# Redesigning a nanobody against regulator of ribonuclease activity B

The target was regulator of ribonuclease activity B from Balneolaceae, possibly a single domain of it.

Target sequence: MKRSENINQEVVNNITRFGGDLDEERPVDFFLYFPSEYAAVQVEVELINLRFYTEVRYDELTEDWGLFANKKMNVTTERLEDIGNWMEQLANKYGGQYDGWGTVI

Starting nanobody, numbered sequentially like the target: QVQLVESGGGLVQAGGSLRLSCAASGFTGSGILRGWYRQAPGKEREFVAAIRRSSGNTYYADSVKGRFTISRDNAKNTVYLQMNSLKPEDTAVYYCAVRFGFRGPGLDEYYYWGQGTQVTVSS

Computed backbone of the complex, before any changes:
């Protein structure tokens, strides 16, 4: 079993544990990091075209360029795995990496 | 509601150790950044340490590297700050924080904060 599948299932289960509704769309944040502003912006443009809200900012904590994306969606293990795999491939194309997702319950 | 509750602060002699805990609820995710900040009287709040839930990657301010260690217990949704070799300049209110995405201009819209726990290091 892939590591990302186990992590996603565990954290999706927390939505129900804390009283959330898996059928409800909710804002989901996605975190990507890149070695340059140029690389982050290349991915940002693609995400904007897919209707994500985005921000690119130098991240002094990680000393690289953060791309933070947000989209309202239903949170299921399958969807998060599909999006995560796609974002990881997209980030890697420009020398960056996908660092996961988060949401408020 | 996002809730963050710090514990473990107190008075300690220079060279001593303390372990802070931050229990959290109201959020989930694989890439959530959990962190510690501190604020001394008359100074701006400053970053201390952070950890990513998924990767376990850690980040430290230069002033605490080698002395402080951040860790997590995902089952308890809790992060810890082990503070060793404490110095008087570490005296501050320590705040637990969680960071979600970047939307809008306000810093508070992207961070949730606990109420803080006092750490006092006597010489």
């Amino acid at each position: 079993m892939k590591r990302s599948e186990n992590i996603n299932q565990e954290v999706v289960n927390n939505i129900t544990r804390f009283g959330g509704d898996l059928d409800e769309e909710r804002p989901v944040d996605f975190f990507l990091y890149f070695p340059s502003e140029y690389a982050a912006v290349q991915v940002e443009v693609e995400l904007i075209n897919l209707r994500f809200y985005t921000e690119v900012r130098y991240d002094e904590l990680t000393e690289d360029w953060g791309l933070f994306a947000n989209k309202k969606m239903n949170v299921t293990t399958e969807r998060l795995e599909d999006i995560g795999n796609w974002m990881e491939q997209l980030a890697n194309k420009y020398g960056g990496q996908y660092d996961g997702w988060g949401t408020v319950i | 509601q996002v809730q963050l509750v710090e514990s473990g602060g107190g008075l300690v002699q220079a060279g001593g150790s303390l372990r802070l805990s931050c229990a959290a609820s109201g959020f989930t995710g694989s890439g959530i950044l959990r962190g510690w900040y501190r604020q001394a009287p008359g100074k701006e709040r400053e970053f201390v340490a952070a950890i990513r839930r998924s990767s376990g990657n850690t980040y430290y301010a230069d002033s605490v590297k080698g002395r402080f260690t951040i860790s997590r217990d995902n089952a308890k949704n809790t992060v810890y700050l082990q503070m060793n070799s404490l110095k008087p300049e570490d005296t501050a209110v320590y705040y637990c924080a969680v960071r979600f995405g970047f939307r809008g201009p306000g810093l508070d819209e992207y961070y949730y904060w606990g109420q803080g726990t006092q750490v006092t290091v006597s010489s």

All structures and binding effects here came from computation, not experiment.

## CDR1 and CDR3

The first candidate carried T28→F/R99→W/G101→N. The nanobody's T28 had lain against target V11, I15 and W101, its R99 had bonded to target Y33 and D59, and its G101 backbone to target D29. Predicted binding was about the same, so the starting design remained the template, the best so far and the base for further mutations. F28 reached target F18 and I105, and W99 met target L61. New hydrophobic contacts may have offset lost polar ones.

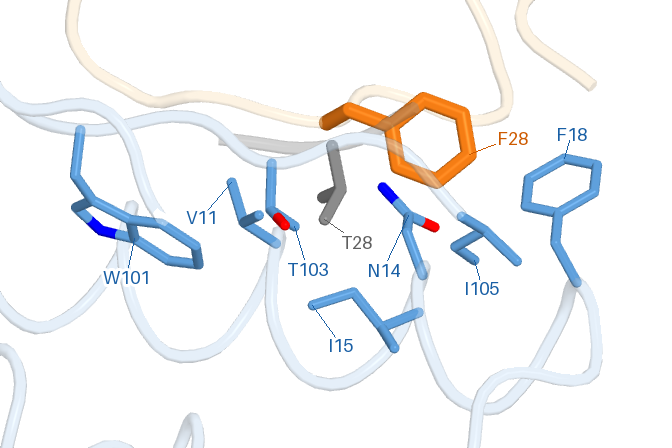
T28→F near target V11, I15, F18 and I105, with the old side chain gray, the new one orange and target residues blue. These views use one predicted model apiece and draw its polar contacts as dashes; the discussion ignores those that don't recur across predictions.

Next came G29→V/S30→W/F102→R. G29 had grazed the target, S30 had hydrogen-bonded to target W101, and F102 had rested on target E55, R57 and F68. The modelled interaction hardly changed. The nanobody repositioned, with W30 against target I7, V29 free and R102 making only glancing contact. New contacts with target F31 and T62 perhaps compensated.

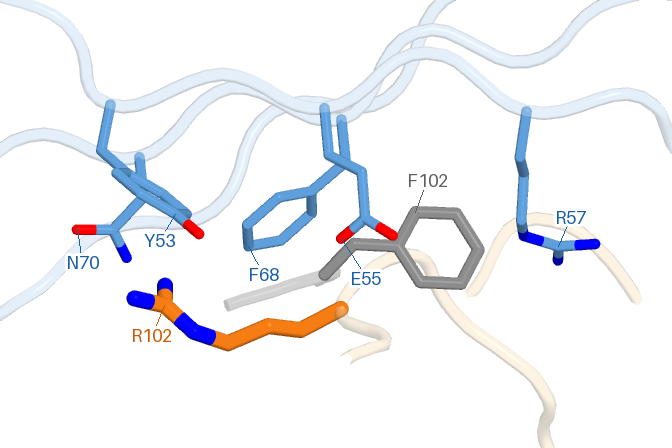
F102→R near target E55, R57 and F68.

F100→Y added a hydroxyl to a CDR3 ring lying along target G102, T103 and V104. Predicted binding held level. The tyrosine hydrogen-bonded to target D29 and the T103 backbone, but such bonds may only repay the cost of shedding water.

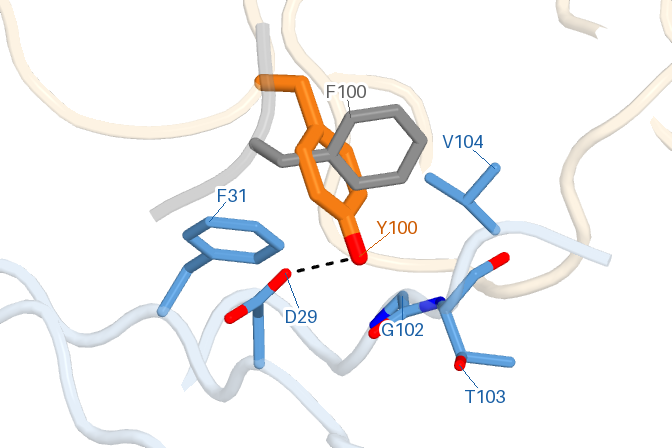
F100→Y beside target D29, F31 and G102 to V104.

G31→I replaced a CDR1 glycine whose backbone had bonded to that of target W101. The modelled interaction got stronger, and this became the template. I31 itself made no lasting contact. Instead the nanobody settled differently, giving up contacts with target V104 and I105 while its F27 met I7, E10 and V11 on a target helix. Replacing flexible glycine with a branched residue may have favored a different loop shape.

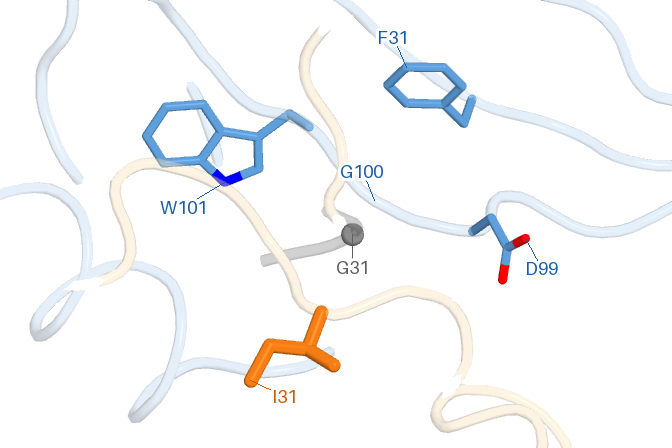
G31→I near target F31, D99, G100 and W101.

G104→R put a long, positive side chain at a CDR3 position that had stood clear of the target. Predicted binding stayed much the same, and the template kept glycine. The arginine found no partner either, which probably explains the indifference.

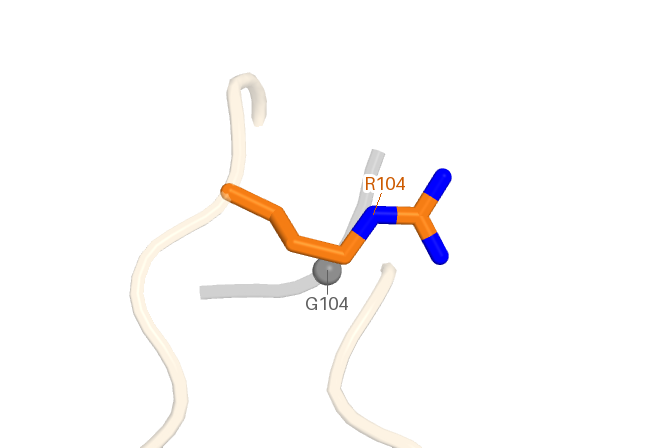
G104→R, with no target residue close enough to draw.

L33→D swapped a CDR1 leucine touching target T62 for an acid. This candidate was less likely to bind, by the model. D33 hydrogen-bonded to target Y33 but sat near target D59, and the nanobody moved, losing F27's helix contacts. Repulsion between the aspartates was a likely cause.

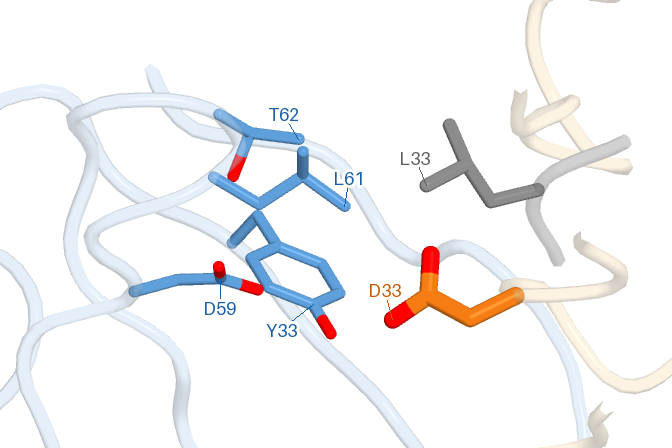
L33→D among target Y33, D59, L61 and T62.

## CDR2 and its neighboring loops

In T28→I/G29→I/R52→L, three positions turned hydrophobic. T28 had touched target I15, T103 and I105, and G29 had skimmed the surface. R52, in CDR2, had lain against target Y33, hydrogen-bonded to T62 and formed salt bridges with D64 and D99. Predicted binding was far weaker. No reliable arrangement of the complex emerged, leaving no contacts to show which mutation mattered.

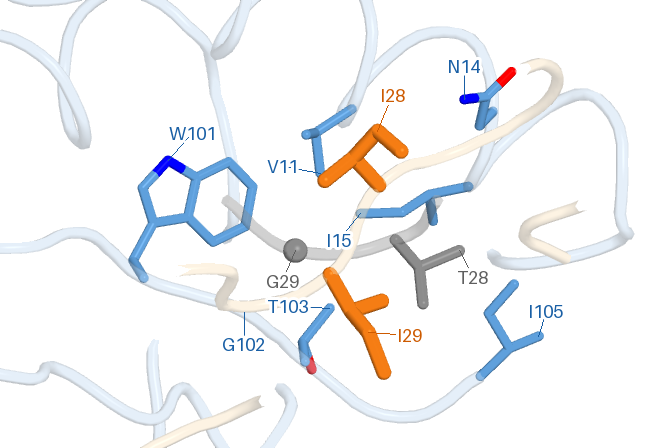
T28→I/G29→I laid onto the template's pose, near target V11, I15, T103 and I105.

R52→L was then tested alone, removing the arginine that bridged target D64 and D99. The nanobody was much less likely to bind, by the model, and again could not be placed with confidence. This mutation was thus sufficient for a large loss, presumably because leucine offers neither charge nor side-chain hydrogen bonds to an acidic patch.

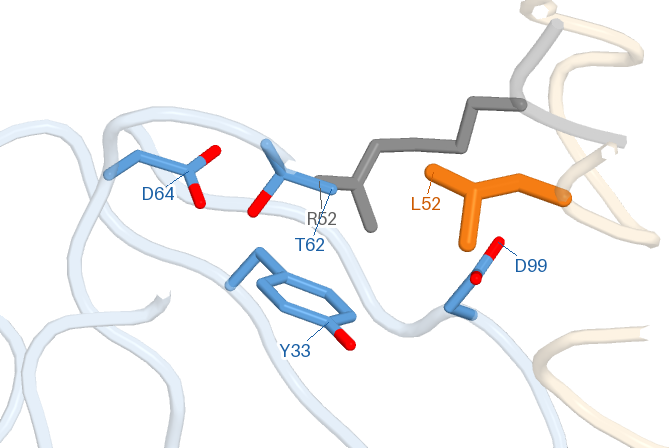
R52→L near target Y33, T62, D64 and D99.

Another candidate combined L33→F/Y59→F/F102→W. L33 and Y59 had both leaned on target T62, and F102 on target G102. The modelled interaction got weaker. Both phenylalanines still met T62, while W102 reached target R57, G66 and F68. These contacts did not explain the decline.

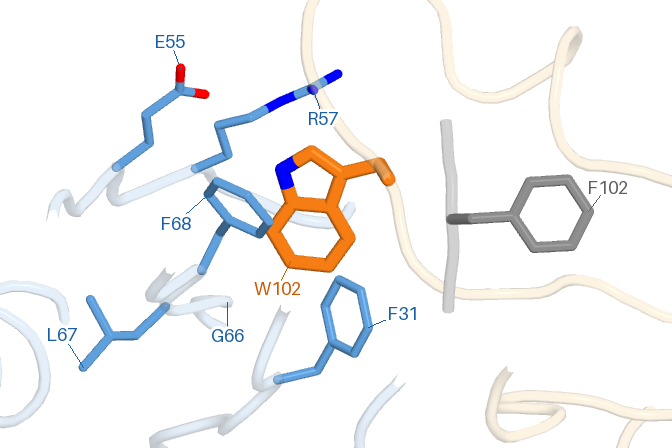
F102→W near target R57, G66 and F68, with the old binder laid onto the new pose.

## Across the target's strands

G29→I/I32→V/R103→N altered the lightly touching G29, an I32 seated on target F31, D99 and G100, and an R103 that had contacted target D29 and F68. Predicted binding weakened. I29 gained target F31 and G102, but V32 lost G100 and N103 drifted toward target D59 and L61. Either loss could have outweighed the gain.

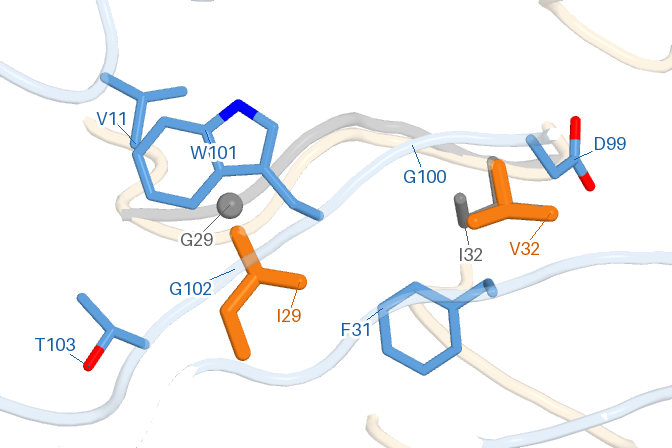
G29→I/I32→V near target F31 and D99 to T103.

T28→Q/I32→V/F100→W shortened I32 again, while changing T28, which had met target I15, T103 and I105, and F100, which had only brushed target F31. The model rated this candidate less likely to bind. W100 pressed against target F31, but V32 lost that ring, Q28 lost target I15, and S30 dropped a hydrogen bond to target W101. A poorer CDR1 fit was plausible, though no mutation was isolated.

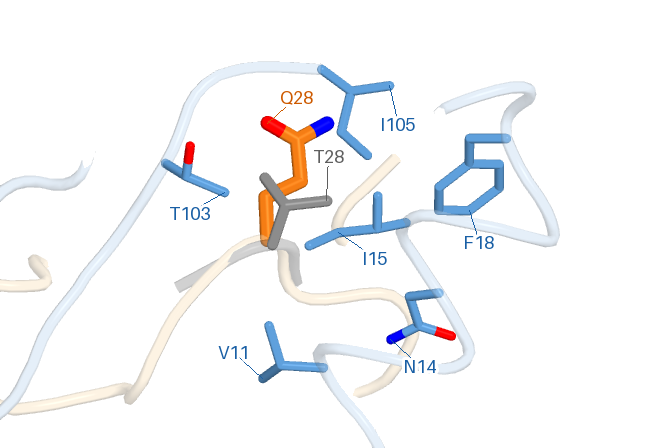
T28→Q near target I15, T103 and I105.

With G29→S/F102→W/G104→R, the outgoing residues had offered little: a graze from G29, contact with target G102 from F102, and nothing from G104. Predicted binding was stronger, and all three mutations entered the template. W102 spread across target F31, R57, G66 and F68, R104 formed a salt bridge with target E55, and S29 stayed peripheral.

R104 alone had been neutral, and W102 had appeared in a weaker combination. Perhaps the broad ring positioned CDR3 so that the arginine could reach the acid, but the gain could only be credited to the set.

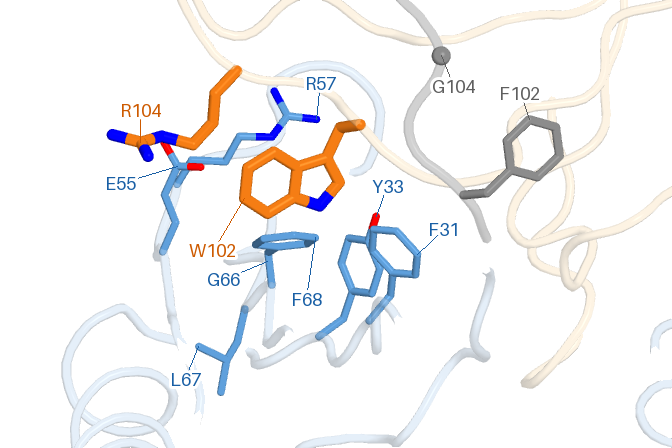
F102→W/G104→R near target F31, E55, R57 and F68, with the old binder laid onto the new pose.

## The helix contact and the CDR3 turn

T28→I/P105→S/G106→S followed. T28 had by now nestled against target N14, I15, F18 and I105, whereas P105 and G106 had no regular partners. The modelled interaction weakened. I28 kept the same neighbors and neither serine engaged the target, so the contacts gave no explanation.

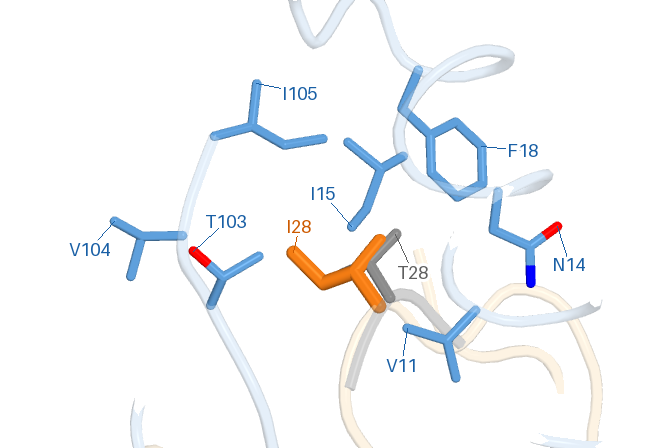
T28→I beside target N14, I15, F18 and I105.

T28→I/S30→N/E109→D changed that threonine again, along with S30, hydrogen-bonded to the backbone of target W101, and E109, which had been out of contact. Predicted binding fell sharply. Yet I28 held its contacts, N30 kept the bonds and added target I7, and D109 paired with target R57. The cause was unclear, and extra contacts evidently guaranteed nothing.

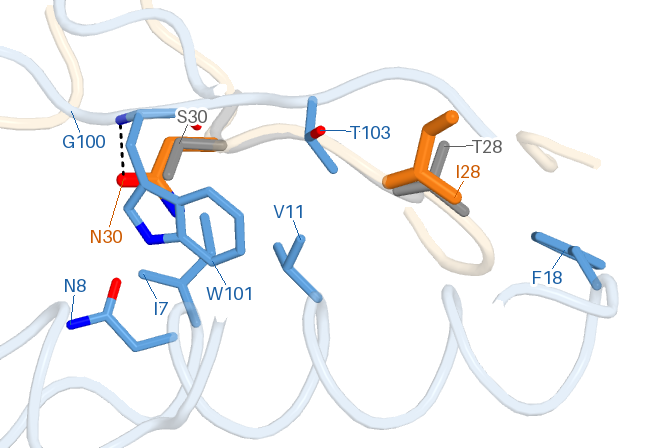
T28→I/S30→N near target I7, V11, F18 and W101.

On its own, P105→S replaced the CDR3 proline that had stayed off the target. The result was weaker predicted binding. Serine merely skirted target E55. Proline restricts the backbone, so it may have been bracing the loop that carried W102 and R104.

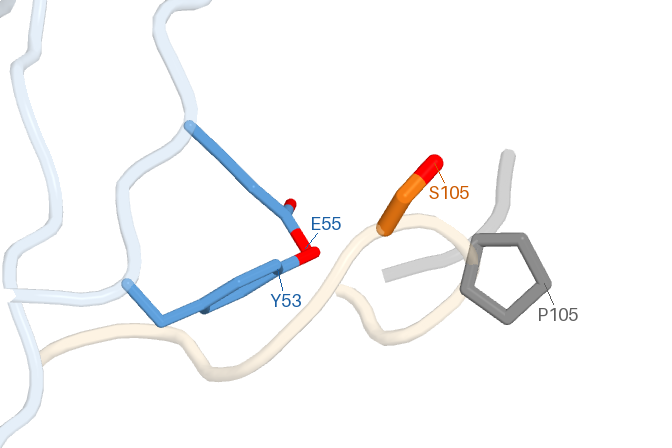
P105→S near target Y53 and E55.

G106→S gave the adjacent glycine, also without a partner, a small side chain. The nanobody became less likely to bind, by the model. S106 remained unengaged, but W102 lost target F31. The turn may need backbone angles that glycine adopts more easily.

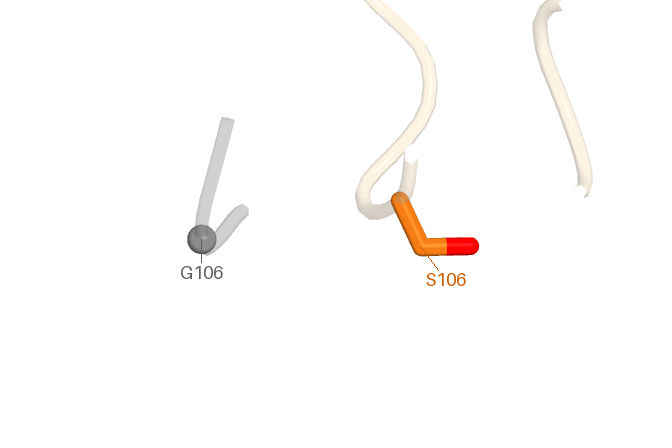
G106→S, with the old binder laid onto the new pose and no target residue close enough to draw.

## Around the target's aspartates

R52→H/Y59→V/R99→S replaced the arginine bridging target D64 and D99, the tyrosine on target T62, and the arginine paired with target D59. The modelled interaction got far weaker. In a rearranged complex, H52 hydrogen-bonded to target D99, V59 touched target L61 and T62, and S99 touched nothing. Losing both arginines' salt bridges was the likeliest reason.

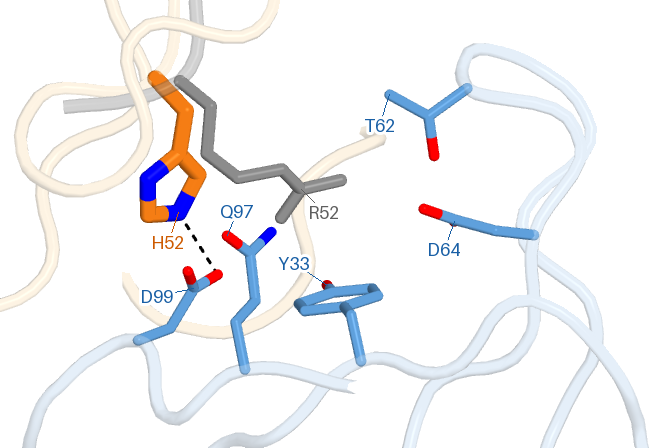
R52→H near target Y33, T62, D64 and D99.

S54→H enlarged a CDR2 serine that had hydrogen-bonded to target D99. Predicted binding declined. Histidine lost the bond and only hovered near target E88 and Q97 to D99, while W102 slipped off target F31. The ring was probably too bulky to reproduce serine's close approach.

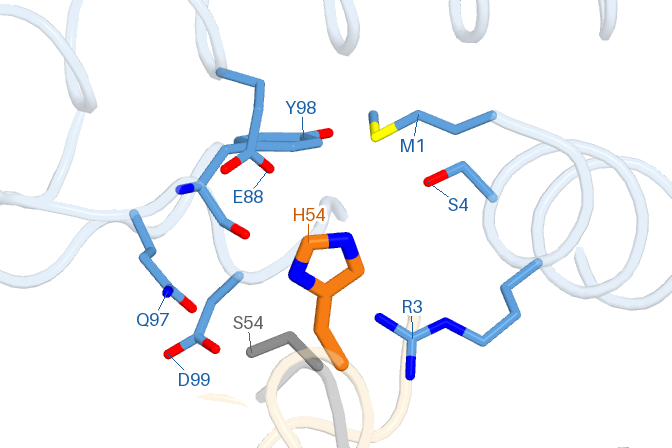
S54→H near target E88, Q97, Y98 and D99.

I31→F/R52→H/R104→N changed the non-contacting I31, the R52 paired with target D64 and D99, and the R104 paired with target E55. By the model, this candidate was far less likely to bind. F31 of the nanobody grazed target D99, H52 kept target Y33 and D99 without salt bridges, and N104 disengaged. Shorter and mostly neutral, histidine seemed a poor substitute for arginine, though the other mutations may have contributed.

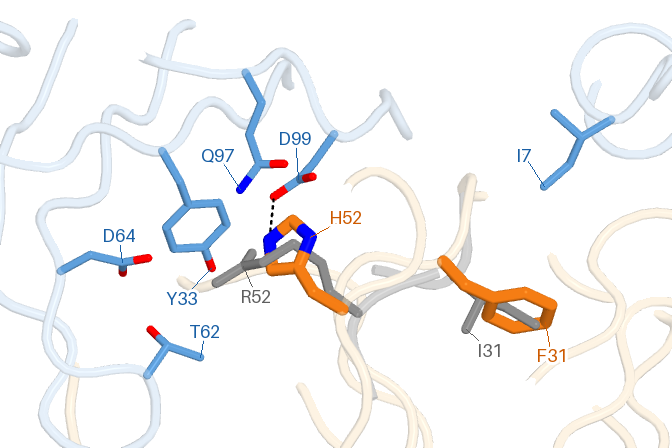
I31→F/R52→H near target Y33, T62, D64 and D99.

## What the target wants

The best design carried G29→S/G31→I/F102→W/R104 in place of G104. Its predicted binding was far stronger than the start's, with moderate confidence in the modelled interface.

Final nanobody: QVQLVESGGGLVQAGGSLRLSCAASGFTSSIILRGWYRQAPGKEREFVAAIRRSSGNTYYADSVKGRFTISRDNAKNTVYLQMNSLKPEDTAVYYCAVRFGWRRPGLDEYYYWGQGTQVTVSS

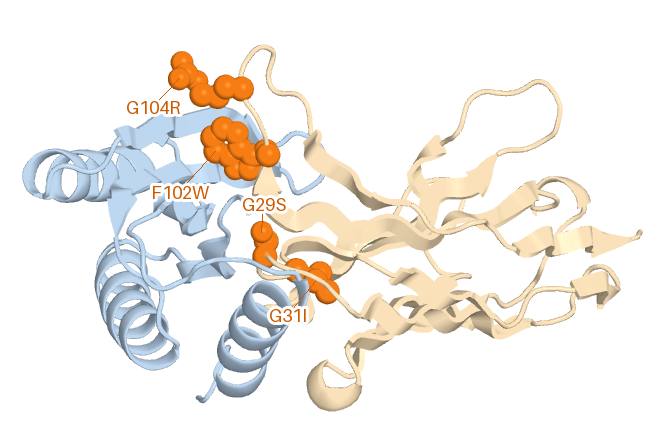
The final complex, with the target pale blue, the nanobody pale orange and the side chains that differ from the start as orange spheres.

Above all, the predictions favor arginine at nanobody position 52, facing target D64 and D99, with a small hydrogen-bonding serine at 54. R104 and R99 met the target acids E55 and D59, although their individual worth was less certain.

They also favor hydrophobic cover: nanobody F27 and T28 on the target helix from I7 to F18, I32 on target F31, L33 near target T62, and, as part of the final combination, W102 across target F31, R57 and F68. Nanobody S30 tied CDR1 to the backbone of target W101. I31, P105 and G106 appear to help by shaping the nanobody's loops.

The predictions argue against replacing R52, placing an acid at 33, putting histidine at 54, or substituting serine into the CDR3 turn at 105 or 106.